Nanobody variants against an AsmA-like C-terminal domain protein

The target is an AsmA-like C-terminal domain-containing protein from Geobacteraceae, and the sequence shown may be one domain of it: MTTEPKAYPAKHPEPDSMGISWGITPSPSGAGILKLSGNLKPGWLGKLSSHLSHQKINILRGTARKSAPLCWDASLEIEEKHKKTVSFQEFNPLPAVMGSVVQVDLPQLKISDFQLEHSTLHGGSIYTEISGKDCIGFLYGVLRIFSFYSLFPTELEIATNGMLAHDRFWLKGTGASVPAKEDVTALYERLEMMLPGKA
The binder is a nanobody, numbered here, like the target, sequentially from the first residue shown; its starting sequence is: EVQLAESGGGLVEPGGSLRLSCAASGRGLVILPMGWGRQAPGKQRELVATITRKGKINYVDSVKGRFTISRDNAKNTVYLQMNSLKPEDTAVYYCNAKYFDEGIRLLNSWGQGTQVTVSS

The predicted pose of the binder on its target:
Amino acid sequence: MTTEPKAYPAKHPEPDSMGISWGITPSPSGAGILKLSGNLKPGWLGKLSSHLSHQKINILRGTARKSAPLCWDASLEIEEKHKKTVSFQEFNPLPAVMGSVVQVDLPQLKISDFQLEHSTLHGGSIYTEISGKDCIGFLYGVLRIFSFYSLFPTELEIATNGMLAHDRFWLKGTGASVPAKEDVTALYERLEMMLPGKA
Amino acid sequence: EVQLAESGGGLVEPGGSLRLSCAASGRGLVILPMGWGRQAPGKQRELVATITRKGKINYVDSVKGRFTISRDNAKNTVYLQMNSLKPEDTAVYYCNAKYFDEGIRLLNSWGQGTQVTVSS
């Protein structure tokens, strides 16, 4: 007789039981669908995206949104780009979301367009749309820009159409506050400087 | 609501120069890019020069090397130095600004315009 069923194909080990559930399932296209839900601490998405980038795993599309204070639902379609990376089916997101950002070599982001508008959603937010050349680490690079100006997504939608990334964010200030005008101004000017010159 | 006050238009001979000014004023404004557009009779308005608050400049090809845009952020004022003027530069010139209102709403406004006429 087996000594313990707990040795035992537990699907998601107890250390994440502080309110985090996750899973990866294959999609018909051969990508993976990574789902996370539960009590995810601030900065979790930047941490996750840095780990995915380090593993050469691209994010094709996805959504993430706060469902309650400190509670998130996220679904990311991911694919490995190089055969020498860890398979996404063996990727464990918990060390990422509970740990630290990892250092990655990011290509310089190539932003082709952006929009920035106020929104009444989420109790007052800034809706930001960013388009550019897709690359591994695109989301992480964008999130770093936002966090530099103390702006943090409460909801986002990731899309990739061919080689073009098209990401949408609803940004809040520190502590889920309405964004400060100074921070929104600084973000606008940062994105404006990143646009290519025009003829 | 921003108020844009243009000045400096007039009549000038071909090859001459004019300097346009536009001052932006209003309560609680953060003025971001400023610029100049022009509209000749029977034509659509075209943006000819822009300058961001951080000093990034763009021109349309037809004015490059002849027009110079600059701004004074302390006065919320943009300038357009127009040299080597040609009859085809004849138009009403409009000041343009993008700005945040007292909140975080981004708006785009045009001034009332100043006439520039280049003819002998």
Every effect described below is read from how a structure prediction model scores the interface, so structures and outcomes alike are computed, not measured.

Take the starting design and make the variant Leu29Pro/Asn58Gly, with one mutation in CDR1 and one in CDR2. How does it compare? It ranks far higher and becomes the running best. Neither position explains this directly: residue 29 has no steady contact with the target before or after, and residue 58 only grazes the target's Lys198 both times. The changes appear elsewhere. The binder's Lys56 gains a side-chain hydrogen bond to the backbone of the target's Met193, and Ile104 now also rests on Val184, while the backbone hydrogen bond from Gly28 to Lys181 disappears. Proline stiffens a chain and glycine loosens it, so the loops may have resettled, but the two mutations can't be credited separately.

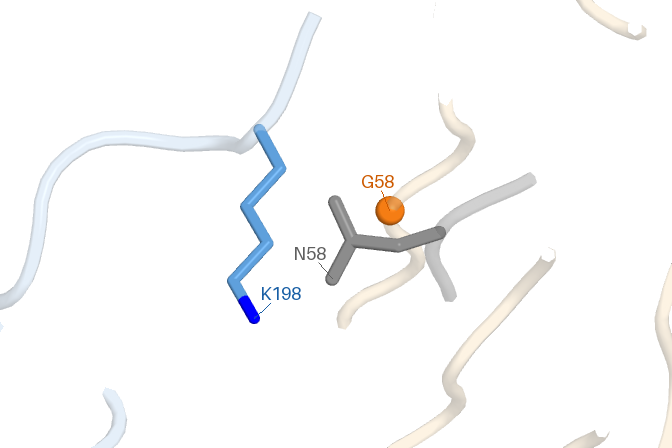
Close-up of Asn58Gly near the target's Lys198, with the old side chain in gray, the new one in orange and target residues in blue. Dashes in these pictures mark polar contacts in a single prediction; only those that persist from model to model count as bonds in the text.

In that design, Leu32 of CDR1 lies against the target's Tyr188 and Glu189, and Lys54 of CDR2 lies against Glu189. What does Leu32Tyr/Lys54Tyr do? This variant ranks far lower, and the running best stays. The model no longer places either tyrosine with any confidence, so there are no new contacts to read. One plausible reason is size: a tyrosine ring is bulkier than leucine and may not fit where Leu32 sat. The pair doesn't show how much of the loss belongs to residue 54.

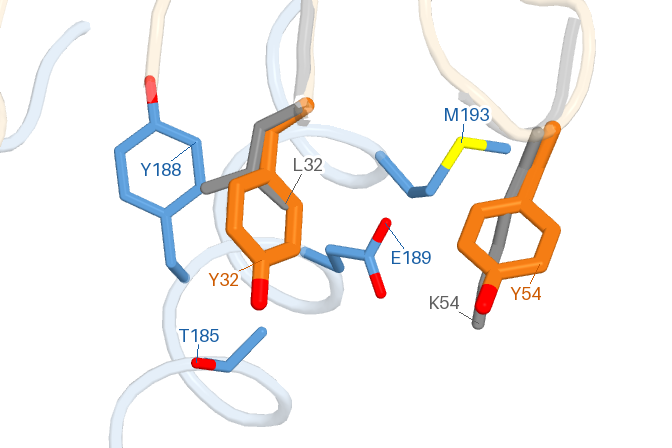
Close-up of Leu32Tyr/Lys54Tyr laid onto the earlier design's pose, with the target's Thr185, Tyr188, Glu189 and Met193.

Next, two CDR2 positions change together in Lys56Thr/Tyr59Trp. Is binding more or less likely? Far less likely, by the model, so the variant is set aside. In the running best, the side chain of Lys56 hydrogen-bonds to the backbone of the target's Glu192, Met193 and Leu195 and also rests on Met193. Tyr59 merely skims Lys198 and Ala199. The variant has no dependable pose. Threonine is much shorter than lysine and probably can't reach the same partners, though the tryptophan may share the blame.

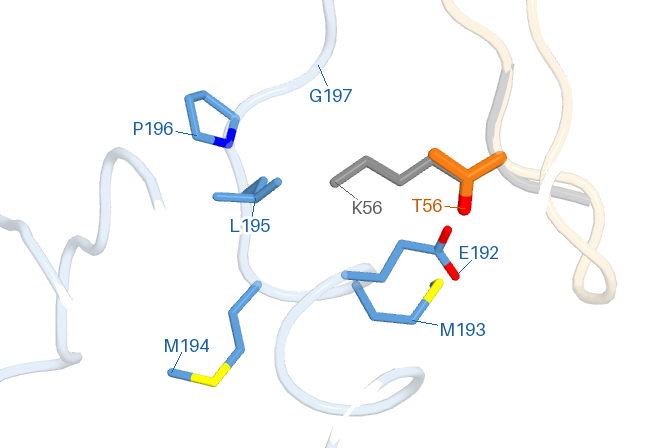
Close-up of Lys56Thr laid onto the earlier design's pose, with the target's Glu192, Met193, Met194, Leu195, Pro196 and Gly197.

Suppose Lys56Thr is instead joined by two CDR3 mutations, giving Lys56Thr/Gly103Glu/Ile104Tyr. Does this company change the picture? The variant still ranks far below the running best, which is kept. Before the change, Gly103 lightly touches the target's Lys181, and Ile104 sits against His118, Ile126, Lys181 and Val184. Afterwards none of the three positions is placed reliably. The lost reach of Lys56 may again matter, but three simultaneous mutations leave the cause open. A glutamate near Lys181 might look attractive on charge alone, yet it doesn't rescue this combination.

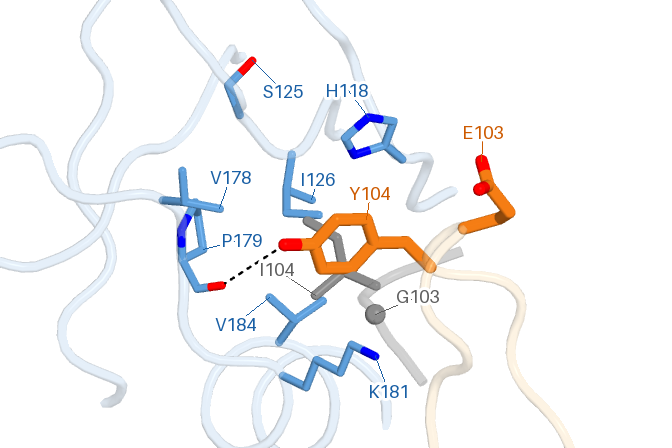
Close-up of Gly103Glu/Ile104Tyr, with the target's His118, Ser125, Ile126, Val178, Pro179, Lys181 and Val184.

Now consider two residues at the fringe: Tyr59 in CDR2 and Arg105 in CDR3, changed as Tyr59Leu/Arg105Asp. Is the effect small? No, the variant is expected to hurt binding badly, and the running best stands. Tyr59 had only light contact with the target's Lys198 and Ala199, and Arg105 with His118, while the variant's pose can't be trusted. Contacts this slight don't explain so large a drop.

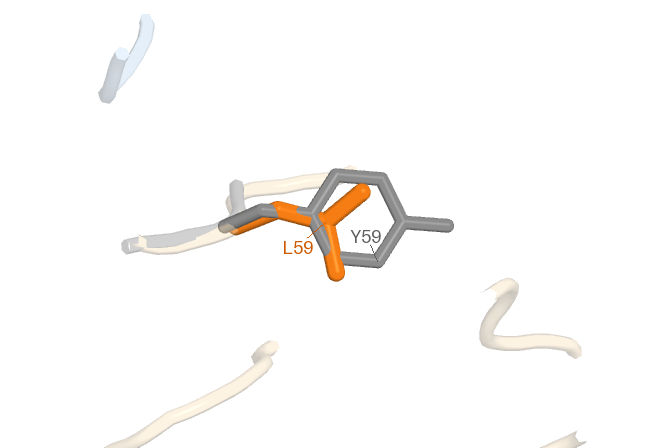
Close-up of Tyr59Leu laid onto the earlier design's pose, where no target residue is close enough to be drawn.

What if the glycine now at 58 becomes leucine and a CDR3 acid becomes a base, as in Gly58Leu/Glu102Arg? The model ranks this variant far lower, and it isn't carried forward. In the running best, Gly58 brushes the target's Lys198 and Glu102 brushes Lys181; in the variant neither placement is reliable. A greasy leucine may be poor company for a charged lysine, but this pair alone can't say which mutation does the harm.

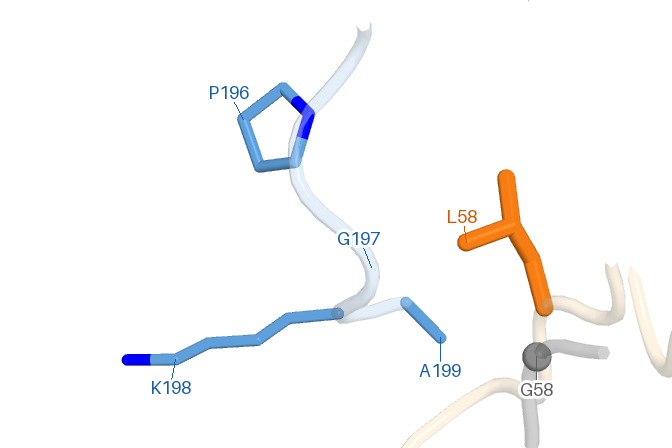
Close-up of Gly58Leu, with the target's Pro196, Gly197, Lys198 and Ala199.

Return to two positions already seen, with different replacements: Leu32Phe/Lys56Ser. How does it fare? It is far less likely to bind, by the model, and the running best remains. Leu32's contacts with the target's Tyr188 and Glu189 and Lys56's hydrogen bonds to the backbone of Glu192, Met193 and Leu195 can no longer be read with confidence. Serine, like threonine, is too short to stand in for lysine's reach, and phenylalanine brings another bulky ring to position 32. Either could contribute.

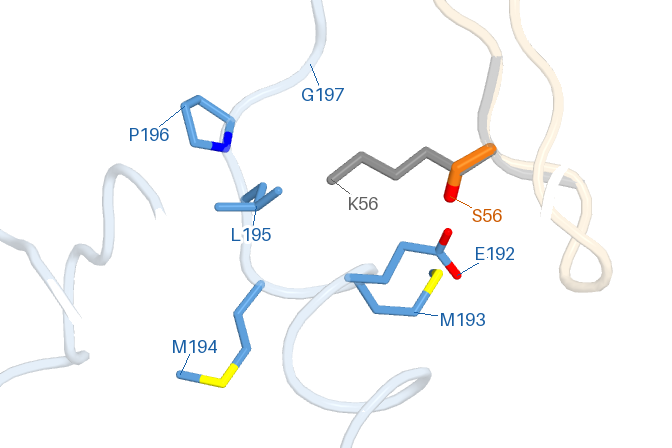
Close-up of Lys56Ser laid onto the earlier design's pose, with the target's Glu192, Met193, Met194, Leu195, Pro196 and Gly197.

Would CDR3 accept one hydrophobic residue for another? The variant is Ile104Leu/Leu106Phe. It too ranks far lower, so nothing changes in the running best. Ile104 had rested on the target's His118, Ile126, Lys181 and Val184, and Leu106 on Tyr188; the variant offers no trustworthy contacts in exchange. Since both swaps keep the hydrophobic character, shape may be what matters here, though the two effects aren't separated.

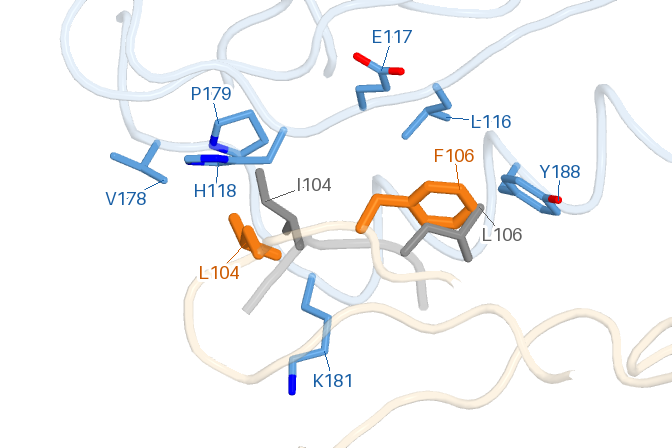
Close-up of Ile104Leu/Leu106Phe, with the target's Leu116, Glu117, His118, Val178, Pro179, Lys181 and Tyr188.

Keep Glu102Arg but pair it with arginine at 58: Gly58Arg/Glu102Arg. Does the result differ from that of leucine at 58? It does. This variant ranks about level with the running best, which stays in place. Arg58 lightly touches the target's Leu195, Pro196 and Lys198, and Arg102 still only skims Lys181. With Glu102Arg common to both variants, the comparison isolates position 58: beside Arg102, arginine is tolerated there and leucine is not. A polar, charged side chain probably suits this exposed-looking, lightly touched spot better than a greasy one.

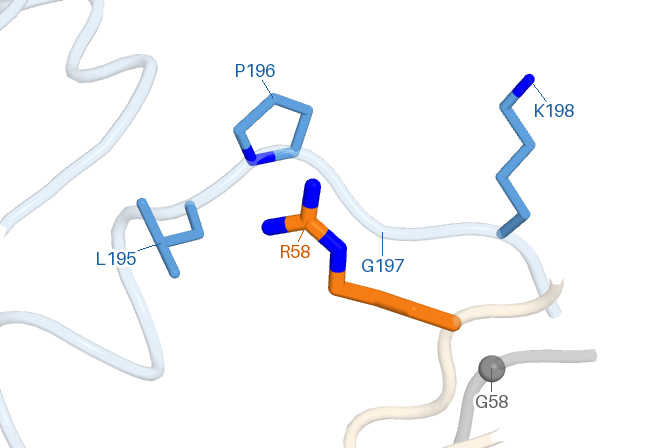
Close-up of Gly58Arg, with the target's Leu195, Pro196, Gly197 and Lys198.

Two trimming mutations come next, Tyr59Phe/Ile104Ala, one removing a hydroxyl and the other most of a side chain. What follows? The variant is expected to hurt binding greatly, and the running best holds. Ile104's contacts with the target's His118, Ile126, Lys181 and Val184 are no longer confidently modelled, nor is Tyr59's faint touch on Lys198 and Ala199. Alanine is probably too small to fill isoleucine's place, although Tyr59Phe can't be cleared.

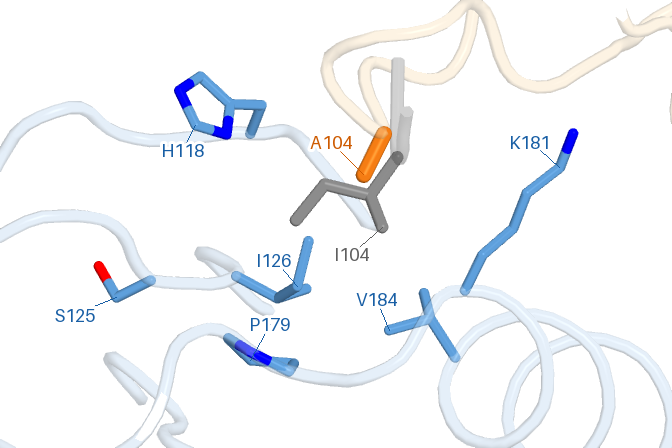
Close-up of Ile104Ala, with the target's His118, Ser125, Ile126, Pro179, Lys181 and Val184.

What happens with Lys56Gly/Tyr59Arg/Leu106Arg, which strips one CDR2 side chain and adds two positive charges? This variant falls far below the running best and is dropped. Lys56 had bonded to the target backbone at Glu192, Met193 and Leu195, while Leu106 had lain against Tyr188; neither interaction survives in a reliable pose. Glycine has no side chain with which to replace lysine's hydrogen bonds, a likely part of the loss, but three mutations share it.

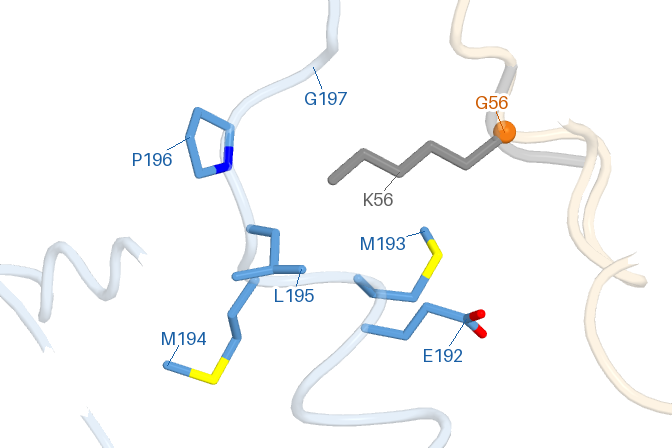
Close-up of Lys56Gly laid onto the earlier design's pose, with the target's Glu192, Met193, Met194, Leu195, Pro196 and Gly197.

With Lys56 left alone, can CDR3 take Gly103Glu/Ile104Asn? Binding is again far less likely, by the model, and the running best is retained. Gly103's light touch on the target's Lys181 and Ile104's broader contact with His118, Ile126, Lys181 and Val184 give way to an uncertain placement. Asparagine is polar and would be a poor substitute for isoleucine's hydrophobic surface. Glu103 is present too, so its share is unknown.

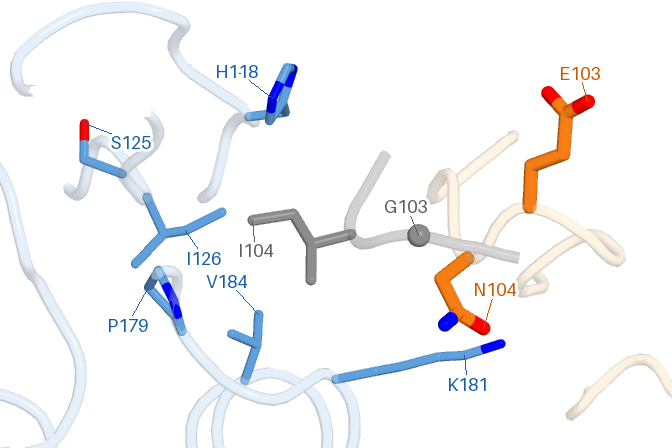
Close-up of Gly103Glu/Ile104Asn laid onto the earlier design's pose, with the target's His118, Ser125, Ile126, Pro179, Lys181 and Val184.

Now try Lys54Leu/Gly103Ser, a lysine made hydrophobic in CDR2 and a small polar group added in CDR3. Better or worse? The variant ranks higher, and it becomes the running best. Residue 54 moves its contact from the target's Glu189 to Met193, a sensible match of one hydrophobic side chain with another. Ser103 only skims His118. Elsewhere, Val30 reaches Thr185, Phe100 reaches Lys181, and Glu102 forms a salt bridge with Lys181, while Asp101 loses its backbone hydrogen bond to that lysine. The gain belongs to the pair.

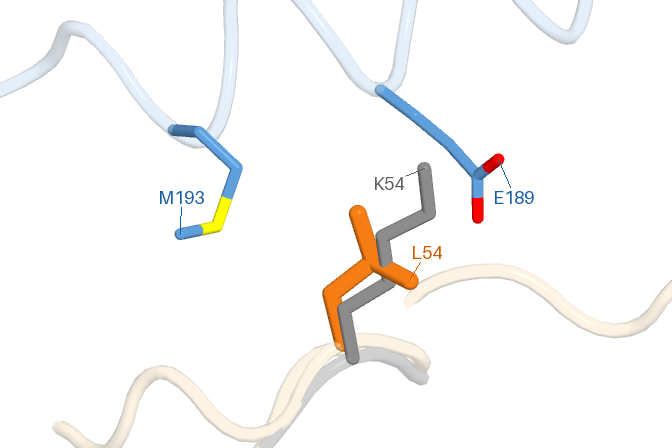
Close-up of Lys54Leu, with the target's Glu189 and Met193.

Starting from this new design, what does the conservative-looking Leu32Ile/Lys98Arg do? It ranks far lower, so the running best stays. The local contacts look sound: Ile32 keeps the target's Tyr188 and Glu189 and adds Thr185, and Arg98 gains a hydrogen bond to Tyr188, which Lys98 had barely met. Glu102 also rests on Lys181. However, Pro33 and Leu106 both lose Tyr188, and Phe100 loses Lys181. Less hydrophobic contact with Tyr188 may outweigh the new hydrogen bond, but the pair doesn't identify a culprit.

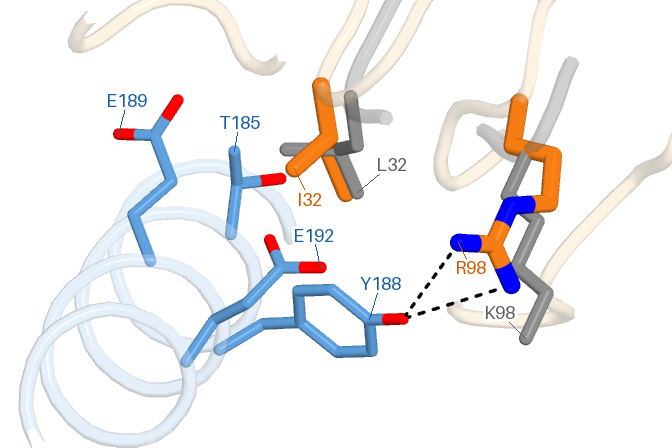
Close-up of Leu32Ile/Lys98Arg, with the target's Thr185, Tyr188, Glu189 and Glu192.

At the far end of CDR3, is Arg105Tyr/Leu106Met an improvement? The model says it is far less likely to bind, and the running best is unchanged. Yet Tyr105 keeps Arg105's contact with the target's His118 and adds a hydrogen bond to it, and Met106 still rests on Tyr188. The only listed loss is Phe100's contact with Lys181, which seems too little to account for the size of the drop.

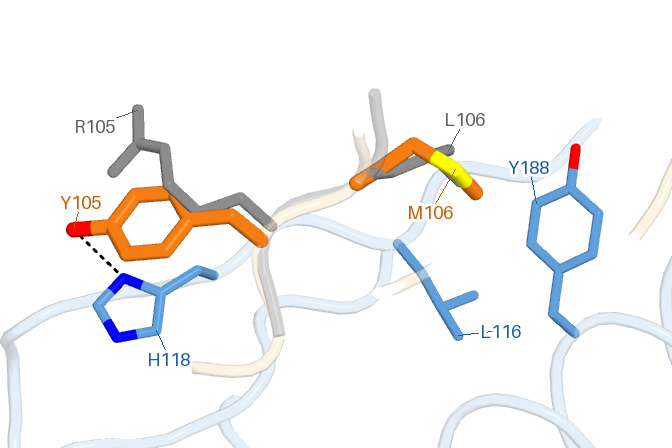
Close-up of Arg105Tyr/Leu106Met, with the target's Leu116, His118 and Tyr188.

Arg53 in CDR2 forms a salt bridge with the target's Glu189, while Tyr59 now has no steady contact. What does Arg53Asn/Tyr59Arg do? It ranks far lower and leaves the running best as it was. The variant has no confident placement. Asparagine carries no charge, so it can't renew the salt bridge, which is a likely contributor. Tyr59Arg was changed at the same time and may also matter.

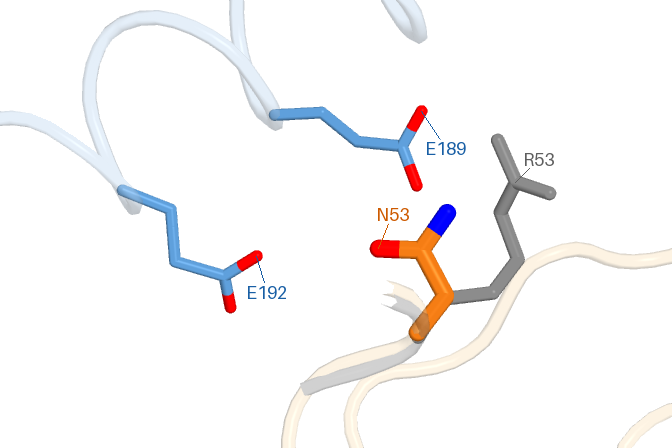
Close-up of Arg53Asn laid onto the earlier design's pose, with the target's Glu189 and Glu192.

Finally, combine Leu32Ile with two other mutations: Leu32Ile/Pro33Arg/Lys98Leu. Where does it land? It ranks higher and replaces the running best. Ile32 rests on the target's Thr185, Tyr188 and Glu189; Arg33 exchanges Pro33's contact with Tyr188 for a salt bridge with Glu192; Leu98 now lies firmly against Tyr188. Thr52 loses Glu192, and Phe100 loses Lys181. Opposite charges at 33 and a hydrophobic contact at 98 offer a reasonable explanation, with the credit shared among all three mutations.

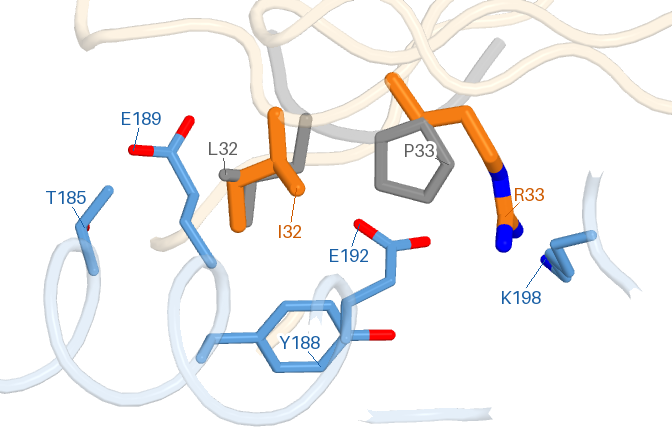
Close-up of Leu32Ile/Pro33Arg, with the target's Thr185, Tyr188, Glu189, Glu192 and Lys198.

That last variant is the best design overall. It ranks far above the start, and its interface is modelled with moderate confidence. Its sequence is: EVQLAESGGGLVEPGGSLRLSCAASGRGPVIIRMGWGRQAPGKQRELVATITRLGKIGYVDSVKGRFTISRDNAKNTVYLQMNSLKPEDTAVYYCNALYFDESIRLLNSWGQGTQVTVSS

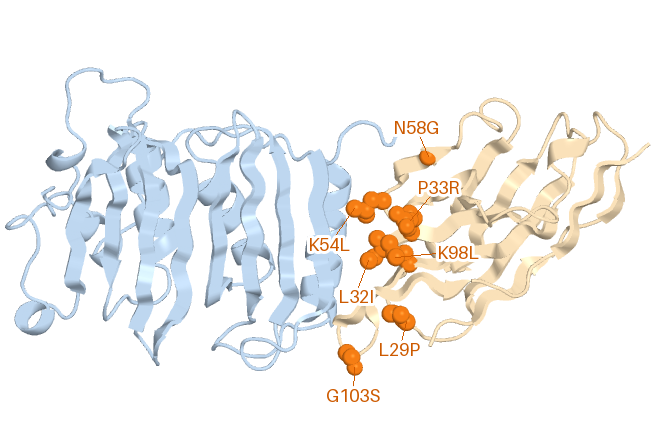
The whole final complex, with the target in pale blue, the binder in pale orange and the side chains that differ from the start as orange spheres.

What, then, do the predictions favor against this target? In CDR2, they favor a long lysine at 56, reaching the target's backbone near its C-terminal end; threonine, serine and glycine all appear in variants that rank far lower, though always with other mutations. They favor charge pairing: Arg53 with the target's Glu189, Arg33 with Glu192, and Glu102 with Lys181. The last is less certain, since Glu102Arg was tolerated alongside Arg58 in an earlier design.

Around the target's Tyr188, hydrophobic side chains serve well: an aliphatic residue at 32, leucine at 98 and 106, and phenylalanine at 100, which was never varied. Aromatic rings at 32 look risky. Isoleucine suits 104, where leucine, alanine, asparagine and tyrosine all accompany large losses, and leucine at 54 pairs sensibly with Met193. Position 58 accepts glycine or arginine, but leucine is best avoided.

Some cautions rest on outcomes more than contacts. Every variant that changes Tyr59 or Arg105 ranks far lower, although Tyr59 hardly meets the target and partner mutations were always present. Keeping both is the safer choice. Two variants also show that an added hydrogen bond, to Tyr188 or to His118, doesn't guarantee a better predicted binder.